# Antibody replacements against a Bradyrhizobium tRNA-modifying enzyme

The target is tRNA 5-methylaminomethyl-2-thiouridine synthase from Bradyrhizobium, or possibly one domain of it. Its site combines a helical face with neighboring strands and loops, mixing hydrophobic and charged residues.

Target: MHIYQFHIAGLRPFHDREGMELPDAETAWAEALRLVRDIEGSLQPGESWSLDVVEDGTTIFRISLATEDLRIRRGSGPATTMTRSKTL

Starting antibody Fv: VH: EVQLVQSGAEVKKPGSSVKVSCKASGGSYNLLNISWVRQAPGQGLEWMGVILPLLGIINYAQKFQGRVTITADESTSTAYMELSSLRSEDTAVYYCARFFLYSKKLESWGQGTLVTVSS VL: NFMLTQPHSVSESPGKTVTISCTRSSGSIGSNYFQWYQQRPGSAPTTVIYENSNRPSGVPDRFSGSIDSSSNSASLTISGLKTEDEADYYCQSGGNSKPSAVFGGGTKLTVL

Here is the predicted structure of the unmutated complex.
């Protein structure tokens, strides 16, 4: 058993102080995937987020999702695909 | 592993309000979506509403719009459902359950709270 | 938006197979995942099928779920029926746009 924390960065950030006691990293990954599925349905174009799974103080997994709204005209510089975390 | 424990049974008079609590353990509250469902004696399950704290979303069934208020207290990991202007038809067992946005499934049901509305 | 219609009651003998239907009134049955809950008197519901056809851990493999597009319905099938299966059964799905849940009216299963 380990303490797993699930930190979210992006539009609606969450710092998991309490954590969850789970038997192993496989179970923590399954919970991370459930959280991803909950969030992606509400995601709007141009929003980004990341999820860090922390086992006993050590980040062991990261899931990042970035979207870009290409209807919005970009600046005059060279085009760069941007991936960034937003405060959630 | 998530467990939901609800407040005890209540007896209320018509026209009053009731506030039922649902305390979560085994997970961080802001990562839990909580749905409320009631069941009148001998009747079926009736969805009342849901709170998704991480997304900042609260939705109510149209039947209860204007009478139901779902809130949460992050510091105590407790969700609340308040139903106002009680009538005898509101006599029911009230459940909270963990809601999963992707599948819309309900899991980890609380034990239920009997609310009796009588004169 | 839509209703889920179940038979009020079904009955069958031990060892036989029963199927409980859940018909969606409008829109395609395939638009949403379906769950099935078992409820005994005085107890909270418990899941026997989720996401159309999956069984939670601890649910016997004689419980199965399916979707039929032609009849616009979901079905719970219980084979090898046991007296312990006597309960109320509810189908449930979400709504189309907002987070929500829609329940069928429930089916009382009697094992004779």
């Amino acid at each position: 058993m380990h303490i797993y924390q699930f930190h979210i960065a992006g539009l609606r950030p969450f710092h998991d102080r309490e954590g969850m006691e789970l038997p192993d990293a496989e179970t923590a990954w399954a919970e991370a995937l459930r959280l991803v599925r909950d969030i992606e349905g509400s995601l709007q174009p141009g929003e980004s987020w990341s999820l860090d799974v922390v086992e006993d103080g050590t980040t062991i997994f990261r899931i990042s999702l970035a979207t870009e709204d290409l209807r919005i005209r970009r600046g005059s510089g060279p085009a760069t695909t941007m991936t960034r975390s937003k405060t959630l | 592993e998530v467990q939901l424990v609800q407040s005890g049974a209540e007896v209320k008079k018509p026209g009053s309000s009731v506030k039922v609590s649902c305390k979560a353990s085994g997970g961080s509250y802001n990562l839990l979506n909580i749905s409320w469902v009631r069941q009148a004696p001998g009747q079926g399950l009736e969805w009342m509403g849901v709170i998704l704290p991480l997304l900042g979303i609260i939705n109510y069934a149209q039947k209860f719009q204007g009478r139901v208020t779902i809130t949460a207290d992050e510091s105590t990991s407790t969700a609340y459902m308040e139903l106002s202007s009680l009538r005898s038809e509101d006599t029911a067992v009230y459940y909270c359950a963990r809601f999963f946005l992707y599948s819309k499934k309900l899991e980890s049901w609380g034990q239920g709270t009997l609310v009796t509305v009588s004169s | 938006n839509f209703m889920l219609t179940q038979p009020h009651s079904v009955s069958e003998s031990p060892g036989k197979t029963v199927t409980i239907s859940c018909t969606r009134s409008s829109g395609s049955i395939g638009s949403n995942y379906f769950q099935w809950y078992q409820q005994r008197p005085g107890s909270a519901p418990t899941t026997v099928i989720y996401e159309n056809s999956n069984r939670p851990s601890g649910v016997p493999d004689r419980f199965s779920g399916s979707i039929d597009s032609s009849s616009n319905s979901a079905s719970l099938t219980i084979s090898g029926l046991k007296t312990e299966d006597e309960a109320d059964y509810y189908c449930q799905s979400g709504g189309n746009s907002k987070p929500s849940a829609v329940f069928g009216g429930g089916t009382k299963l009697t094992v004779l």

Every structure and outcome here reflects a computer model's assessment of the interface, not a measurement. Binder residues are marked VH or VL, and unmarked residues belong to the target. Numbering is sequential along each chain.

## Trial 1: VH p.Phe100Leu

Problem: In CDR-H3, VH Phe100 rests against Arg34. How does leucine compare?

Solution: It ranks lower and is dropped. The model cannot place this variant reliably, but a flat ring may suit the arginine better.

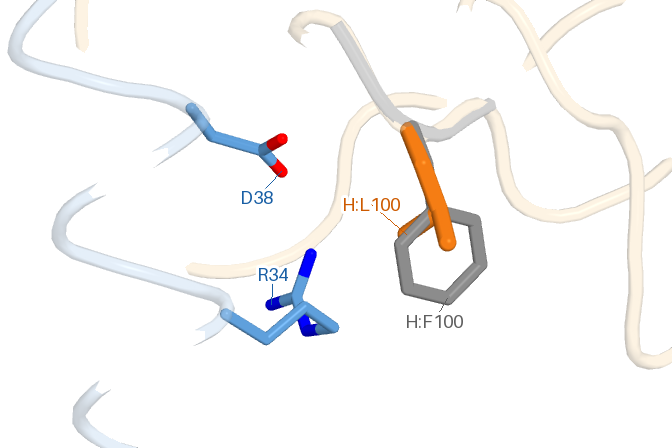
VH p.Phe100Leu near Arg34 and Asp38, with the old side chain gray, the new one orange and target residues blue. Only one of the repeated predictions is pictured each time, with dashes for its possible hydrogen bonds; the discussion ignores those that don't recur across predictions.

## Trial 2: VH p.Leu31Trp

Problem: In CDR-H1, VH Leu31 contacts Phe6, Phe14 and Leu35. What does tryptophan do?

Solution: It is predicted to be harmful, so leucine stays. The binding geometry is uncertain, though the indole may be too bulky for this hydrophobic patch.

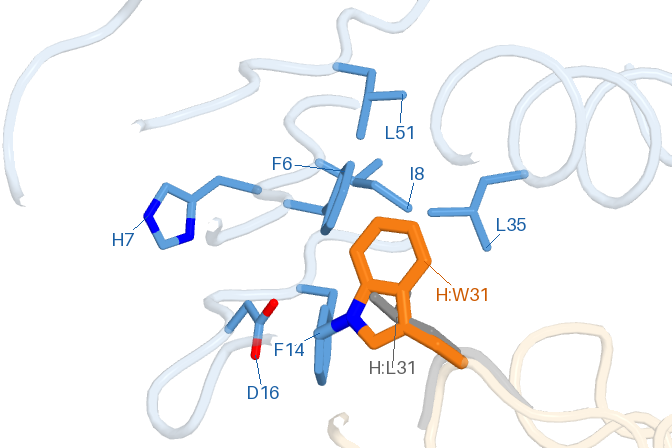
VH p.Leu31Trp near Phe6, Ile8, Phe14 and Leu35.

## Trial 3: VH p.Asn30Gly

Problem: VH Asn30, in CDR-H1, leans on Phe14. What follows from removing its side chain?

Solution: The rank is about the same, and asparagine stays. Glycine only grazes Phe14, suggesting that this contact contributes little.

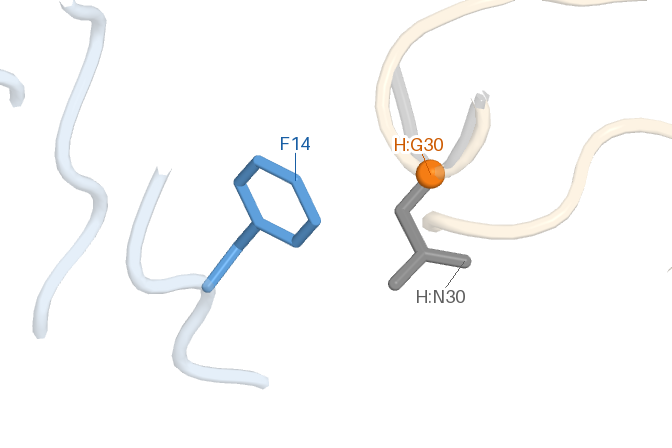
VH p.Asn30Gly beside Phe14.

## Trial 4: VH p.Tyr29Phe

Problem: VH Tyr29, in CDR-H1, has no consistent target contact. Does its hydroxyl matter?

Solution: Phenylalanine ranks higher and is kept. It brushes Glu18, while the VH Leu55 backbone loses its hydrogen bond to Arg12. These contacts do not explain the gain.

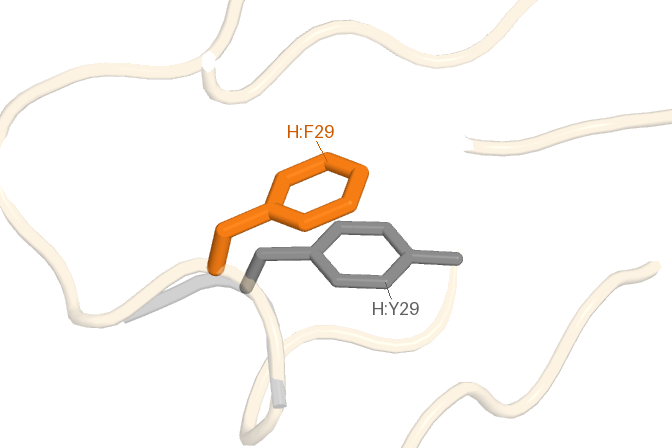
VH p.Tyr29Phe, with no target residue close enough to draw.

## Trial 5: VH p.Leu31Tyr

Problem: VH Leu31 now sits against Phe14 and Leu35. How does tyrosine fare?

Solution: It is computed to be strongly unfavorable and is discarded. No reliable arrangement emerges. As with tryptophan, a large ring probably fits poorly, and burying a hydroxyl may add to the cost.

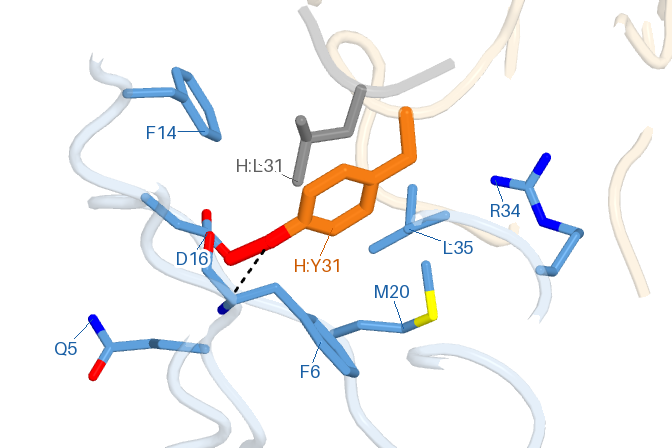
VH p.Leu31Tyr near Phe6, Phe14, Met20 and Leu35.

## Trial 6: VH p.Leu54Tyr

Problem: In CDR-H2, VH Leu54 touches Ile8, Phe14 and Ile39. What does tyrosine do here?

Solution: The variant is more likely to bind, by the model, and becomes the best design so far. Tyrosine keeps those contacts, lies against Arg12 and hydrogen-bonds to its backbone, apparently satisfying both the hydrophobic patch and its polar edge.

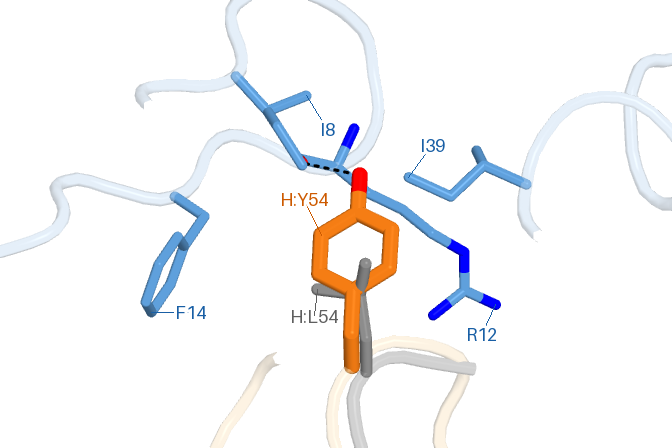
VH p.Leu54Tyr among Ile8, Arg12, Phe14 and Ile39.

## Trial 7: VH p.Tyr102Glu

Problem: VH Tyr102, in CDR-H3, lies along Arg37, and its backbone hydrogen-bonds to Asp38. How does glutamate compare?

Solution: It ranks lower, so tyrosine stays. Both contacts persist, but no salt bridge appears. The ring probably gives Arg37 a broader packing surface.

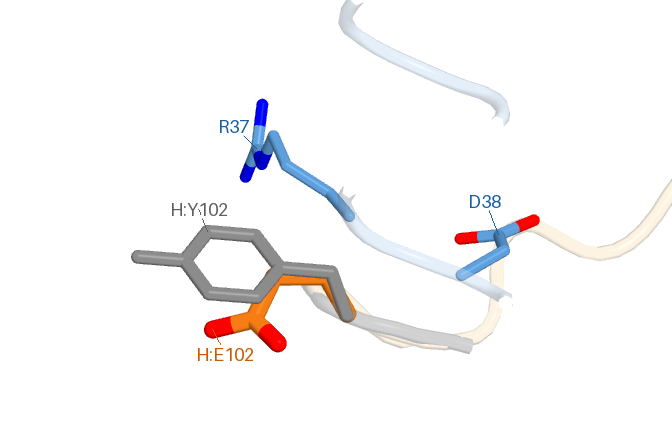
VH p.Tyr102Glu beside Arg37 and Asp38.

## Trial 8: VH p.Asn30Gly

Problem: VH Asn30 still contacts Phe14. What does glycine do with VH Phe29 and VH Tyr54 present?

Solution: This time it is computed to be favorable and is kept. Glycine skims Phe14 and Glu18, VH Gly26 gains a backbone-to-backbone hydrogen bond with Glu21, and VH Ser28 meets Met20. Its flexibility may let the loop settle differently in this background.

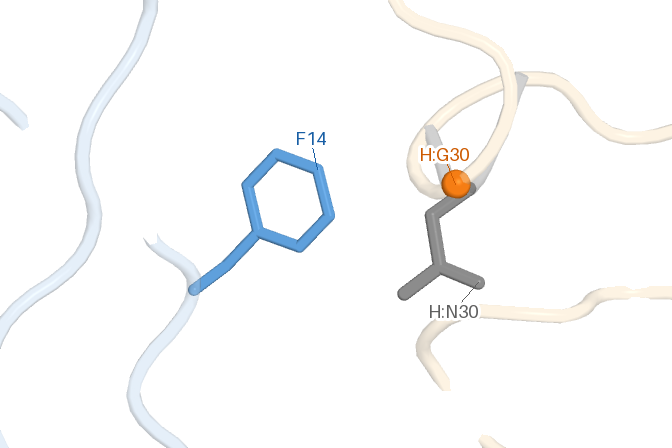
VH p.Asn30Gly next to Phe14.

## Trial 9: VH p.Leu55Asp/p.Phe100Tyr/p.Leu101Arg/p.Lys105Leu

Problem: In CDR-H2, VH Leu55 grazes Arg12, Asp38 and Ser42. In CDR-H3, VH Phe100 contacts Arg34, VH Leu101 holds Asp38 through packing and a backbone hydrogen bond, and VH Lys105 sits near the like-charged Arg34. What does replacing all four do?

Solution: The set is predicted to be harmless but no better, and is not kept. VH Asp55 forms a salt bridge with Arg12 and a hydrogen bond with Ser42. VH Tyr100 hydrogen-bonds to Arg34, VH Arg101 adds bonds to Ser42 and the Gly41 backbone, and VH Leu105 loses touch with the target. Desolvation costs and a lost bond between VH Asn33 and Asp38 may offset the additions.

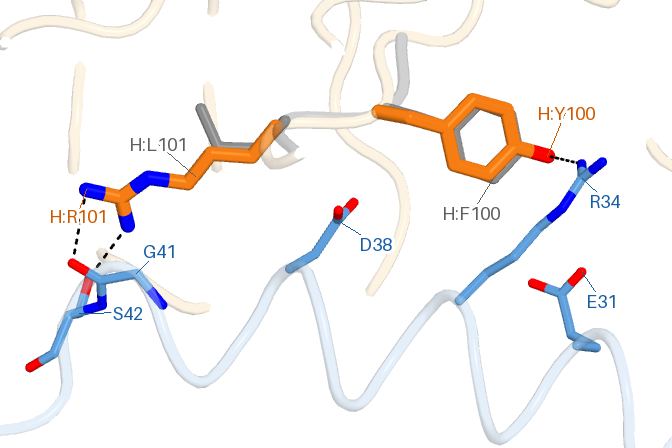
VH p.Phe100Tyr/p.Leu101Arg near Arg34, Asp38, Gly41 and Ser42.

## Trial 10: VL p.Lys98Pro

Problem: VL Lys98, in CDR-L3, makes no lasting target contact. What does proline change?

Solution: The rank hardly moves, and lysine stays. Proline does not engage the target either, which probably explains this.

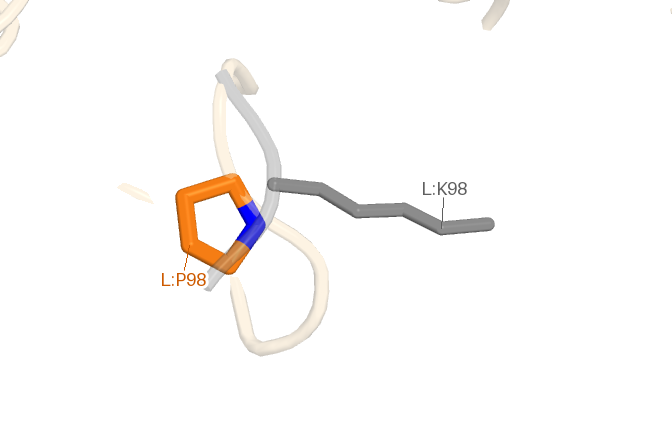
VL p.Lys98Pro, with no target residue in drawing range.

## Trial 11: VH p.Tyr54Trp

Problem: VH Tyr54 contacts Ile8, Arg12, Phe14 and Ile39 and bonds to the Arg12 backbone. How does tryptophan compare?

Solution: It is computed to be unfavorable and is dropped. Local contacts survive, but VH Ser28 leaves Met20 and VH Glu107 loses its salt bridge with Arg34. The larger ring may nudge the rest of the interface.

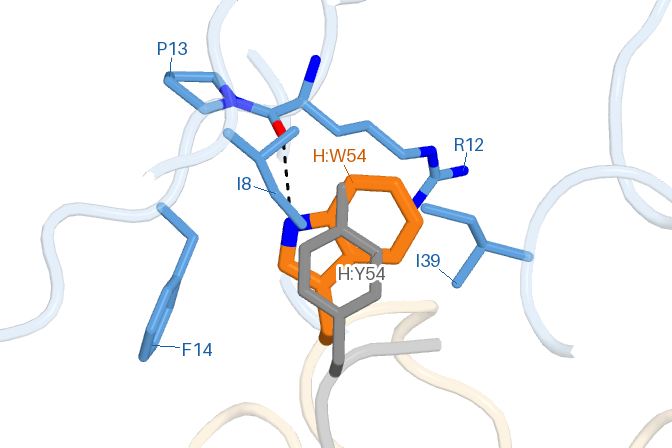
VH p.Tyr54Trp among Ile8, Arg12, Phe14 and Ile39.

## Trial 12: VH p.Phe99His

Problem: VH Phe99, in CDR-H3, only brushes Asp38. What happens with histidine?

Solution: The replacement is computed to be neutral and is not adopted. Histidine is equally peripheral. VH Asn33 loses its hydrogen bond to Asp38, apparently at little cost.

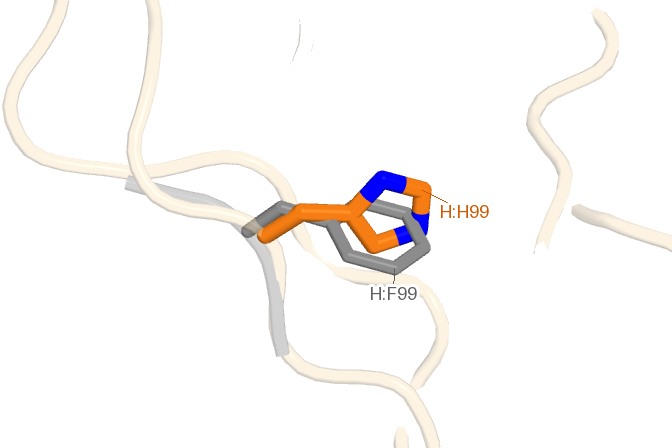
VH p.Phe99His, with no target residue near enough to show.

## Trial 13: VH p.Asn33Ser / VL p.Tyr33Asp/p.Gly95Asp/p.Lys98Pro

Problem: VH Asn33, in CDR-H1, hydrogen-bonds to Asp38. VL Tyr33 (CDR-L1), VL Gly95 and VL Lys98 (CDR-L3) lack stable target contacts. How does the combination fare?

Solution: It is predicted to be helpful, and all four replacements carry forward. VH Ser33 just reaches Asp38, and the new VL residues remain unengaged. Elsewhere, VH Leu55 settles against Ile39 and Ser42, and VH Tyr102 against Arg34. The benefit may be indirect, and no single replacement can be credited.

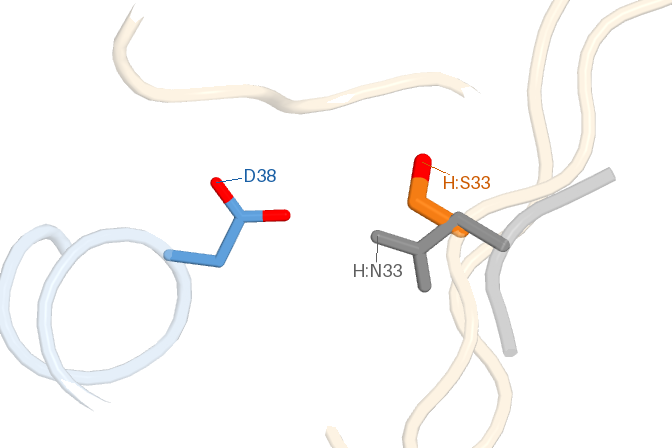
VH p.Asn33Ser beside Asp38.

## Trial 14: VH p.Leu31Gly

Problem: VH Leu31 contacts Phe14 and Leu35. What does glycine do here?

Solution: The variant is far less likely to bind, by the model, so leucine stays. Glycine scarcely reaches Phe14, probably leaving a hydrophobic gap. Backbone hydrogen bonds from VH Glu1 to Glu21 and VH Phe29 to Glu18 disappear, as does VH Tyr102's contact with Arg34.

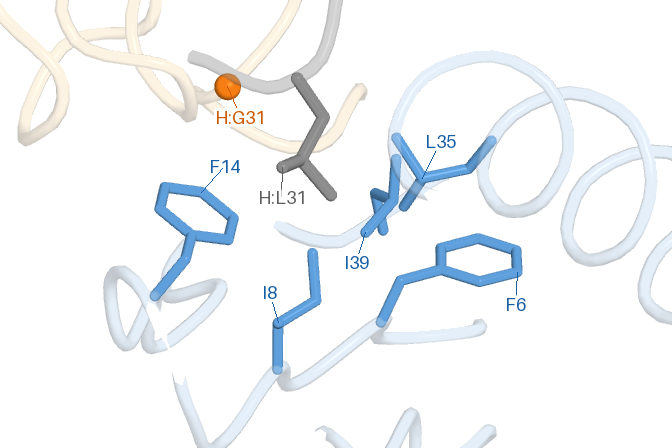
VH p.Leu31Gly near Phe6, Ile8, Phe14 and Leu35.

## Trial 15: VH p.Leu32Asp

Problem: VH Leu32, in CDR-H1, lightly touches Met20. How does aspartate fare?

Solution: It ranks lower and is dropped. Aspartate forms a salt bridge with Arg34 but sits near the negative Glu31, and contacts with Met20, Glu18 and Arg34 are lost elsewhere. Repulsion and those losses probably outweigh the bridge.

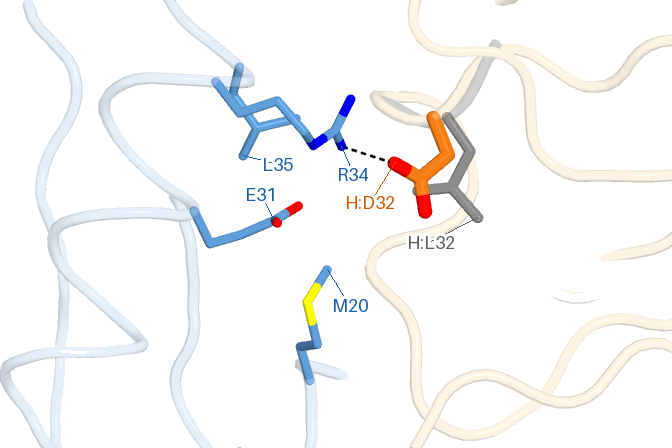
VH p.Leu32Asp near Met20, Glu31, Arg34 and Leu35.

## Trial 16: VH p.Ser33Arg

Problem: VH Ser33 makes marginal contact with Asp38. What does arginine do?

Solution: It is predicted to be very harmful, so serine stays. A salt bridge to Asp38 forms, with some new contacts elsewhere, but VH Leu101 loses its backbone bond to Asp38, VH Phe100 leaves Arg34 and VH Leu55 leaves Ser42. The long side chain likely crowds CDR-H3.

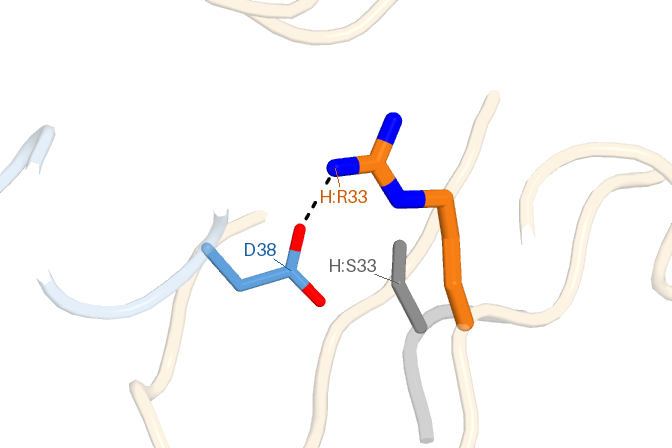
VH p.Ser33Arg beside Asp38.

## Trial 17: VH p.Gly26Arg

Problem: VH Gly26, in CDR-H1, bonds backbone to backbone with Glu21. How does arginine compare?

Solution: It ranks about level and is not kept. Arginine retains the bond and adds packing and a salt bridge with Glu21, perhaps too exposed to water to contribute much.

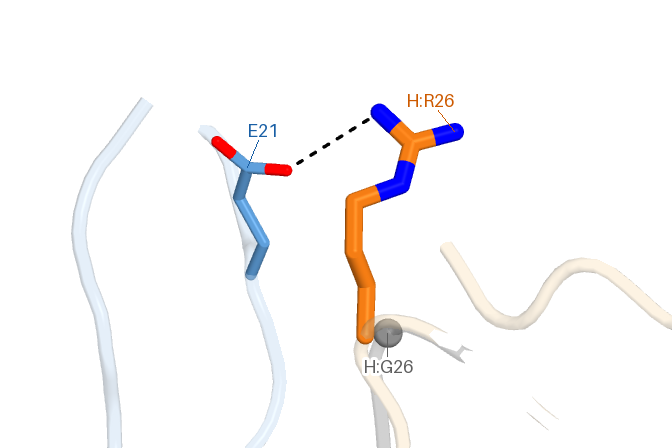
VH p.Gly26Arg beside Glu21.

## Trial 18: VH p.Ser28Trp/p.Phe100Gln/p.Leu101Lys/p.Glu107Trp

Problem: In CDR-H1, VH Ser28 bonds to Asp16 and touches Met20. In CDR-H3, VH Phe100 contacts Arg34 and Asp38, VH Leu101 holds Asp38, and VH Glu107 pairs with Arg34. What does replacing them together do?

Solution: The variant ranks far lower and is discarded. The binder shifts, with VH Trp28 against Phe6, Met20, Glu31 and Leu35. VH Gln100 and VH Lys101 only skim Asp38, and VH Trp107 is disengaged. Losing hold of the helix is a plausible cause, though the replacements cannot be judged separately.

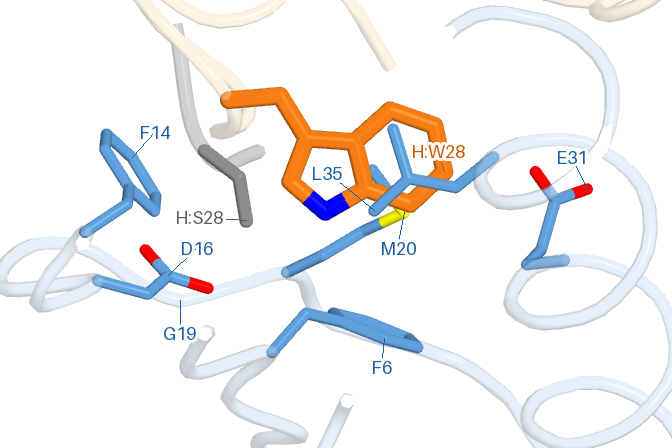
VH p.Ser28Trp near Phe6, Asp16, Met20, Glu31 and Leu35.

## The final design

The overall best comes from trial 13 and ranks far higher than the start, with a confidently predicted interface. It carries VH p.Tyr29Phe/p.Asn30Gly/p.Asn33Ser/p.Leu54Tyr and VL p.Tyr33Asp/p.Gly95Asp/p.Lys98Pro.

Final sequence: VH: EVQLVQSGAEVKKPGSSVKVSCKASGGSFGLLSISWVRQAPGQGLEWMGVILPYLGIINYAQKFQGRVTITADESTSTAYMELSSLRSEDTAVYYCARFFLYSKKLESWGQGTLVTVSS VL: NFMLTQPHSVSESPGKTVTISCTRSSGSIGSNDFQWYQQRPGSAPTTVIYENSNRPSGVPDRFSGSIDSSSNSASLTISGLKTEDEADYYCQSGDNSPPSAVFGGGTKLTVL

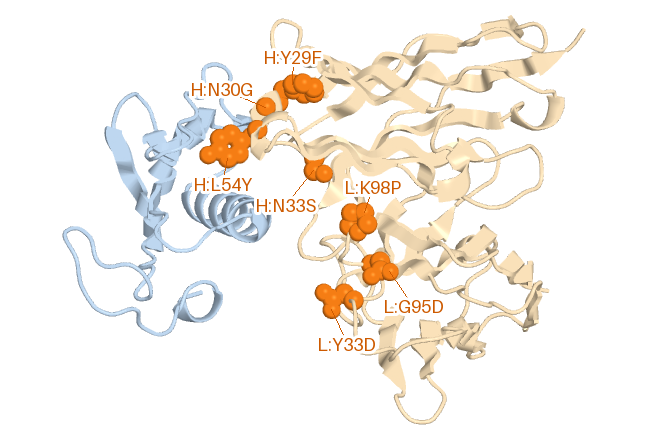
The final complex, with the target pale blue, the binder pale orange and side chains that differ from the start as orange spheres.

## What this target wants

The predictions favor an interface carried by VH. On the hydrophobic patch around Phe14, they prefer medium-sized VH Leu31, along with VH Tyr54, which also bonds to the Arg12 backbone. Along the helix, they favor aromatic VH Phe100 and VH Tyr102 against Arg34 and Arg37. The best model also has CDR-H3 backbone bonds to Asp38 and salt bridges from VH Arg98 to Glu31 and VH Glu107 to Arg34. In CDR-H1, VH Phe29 is favored, as is VH Gly30 once VH Phe29 and VH Tyr54 are present.

The predictions disfavor large rings or glycine at VH 31, aspartate at VH 32, arginine at VH 33, tryptophan in place of VH Tyr54, and removing the rings at VH 100 or VH 102. No variant whose replacement makes a new salt bridge ranks higher, so close fit appears to matter more here than added charge pairs.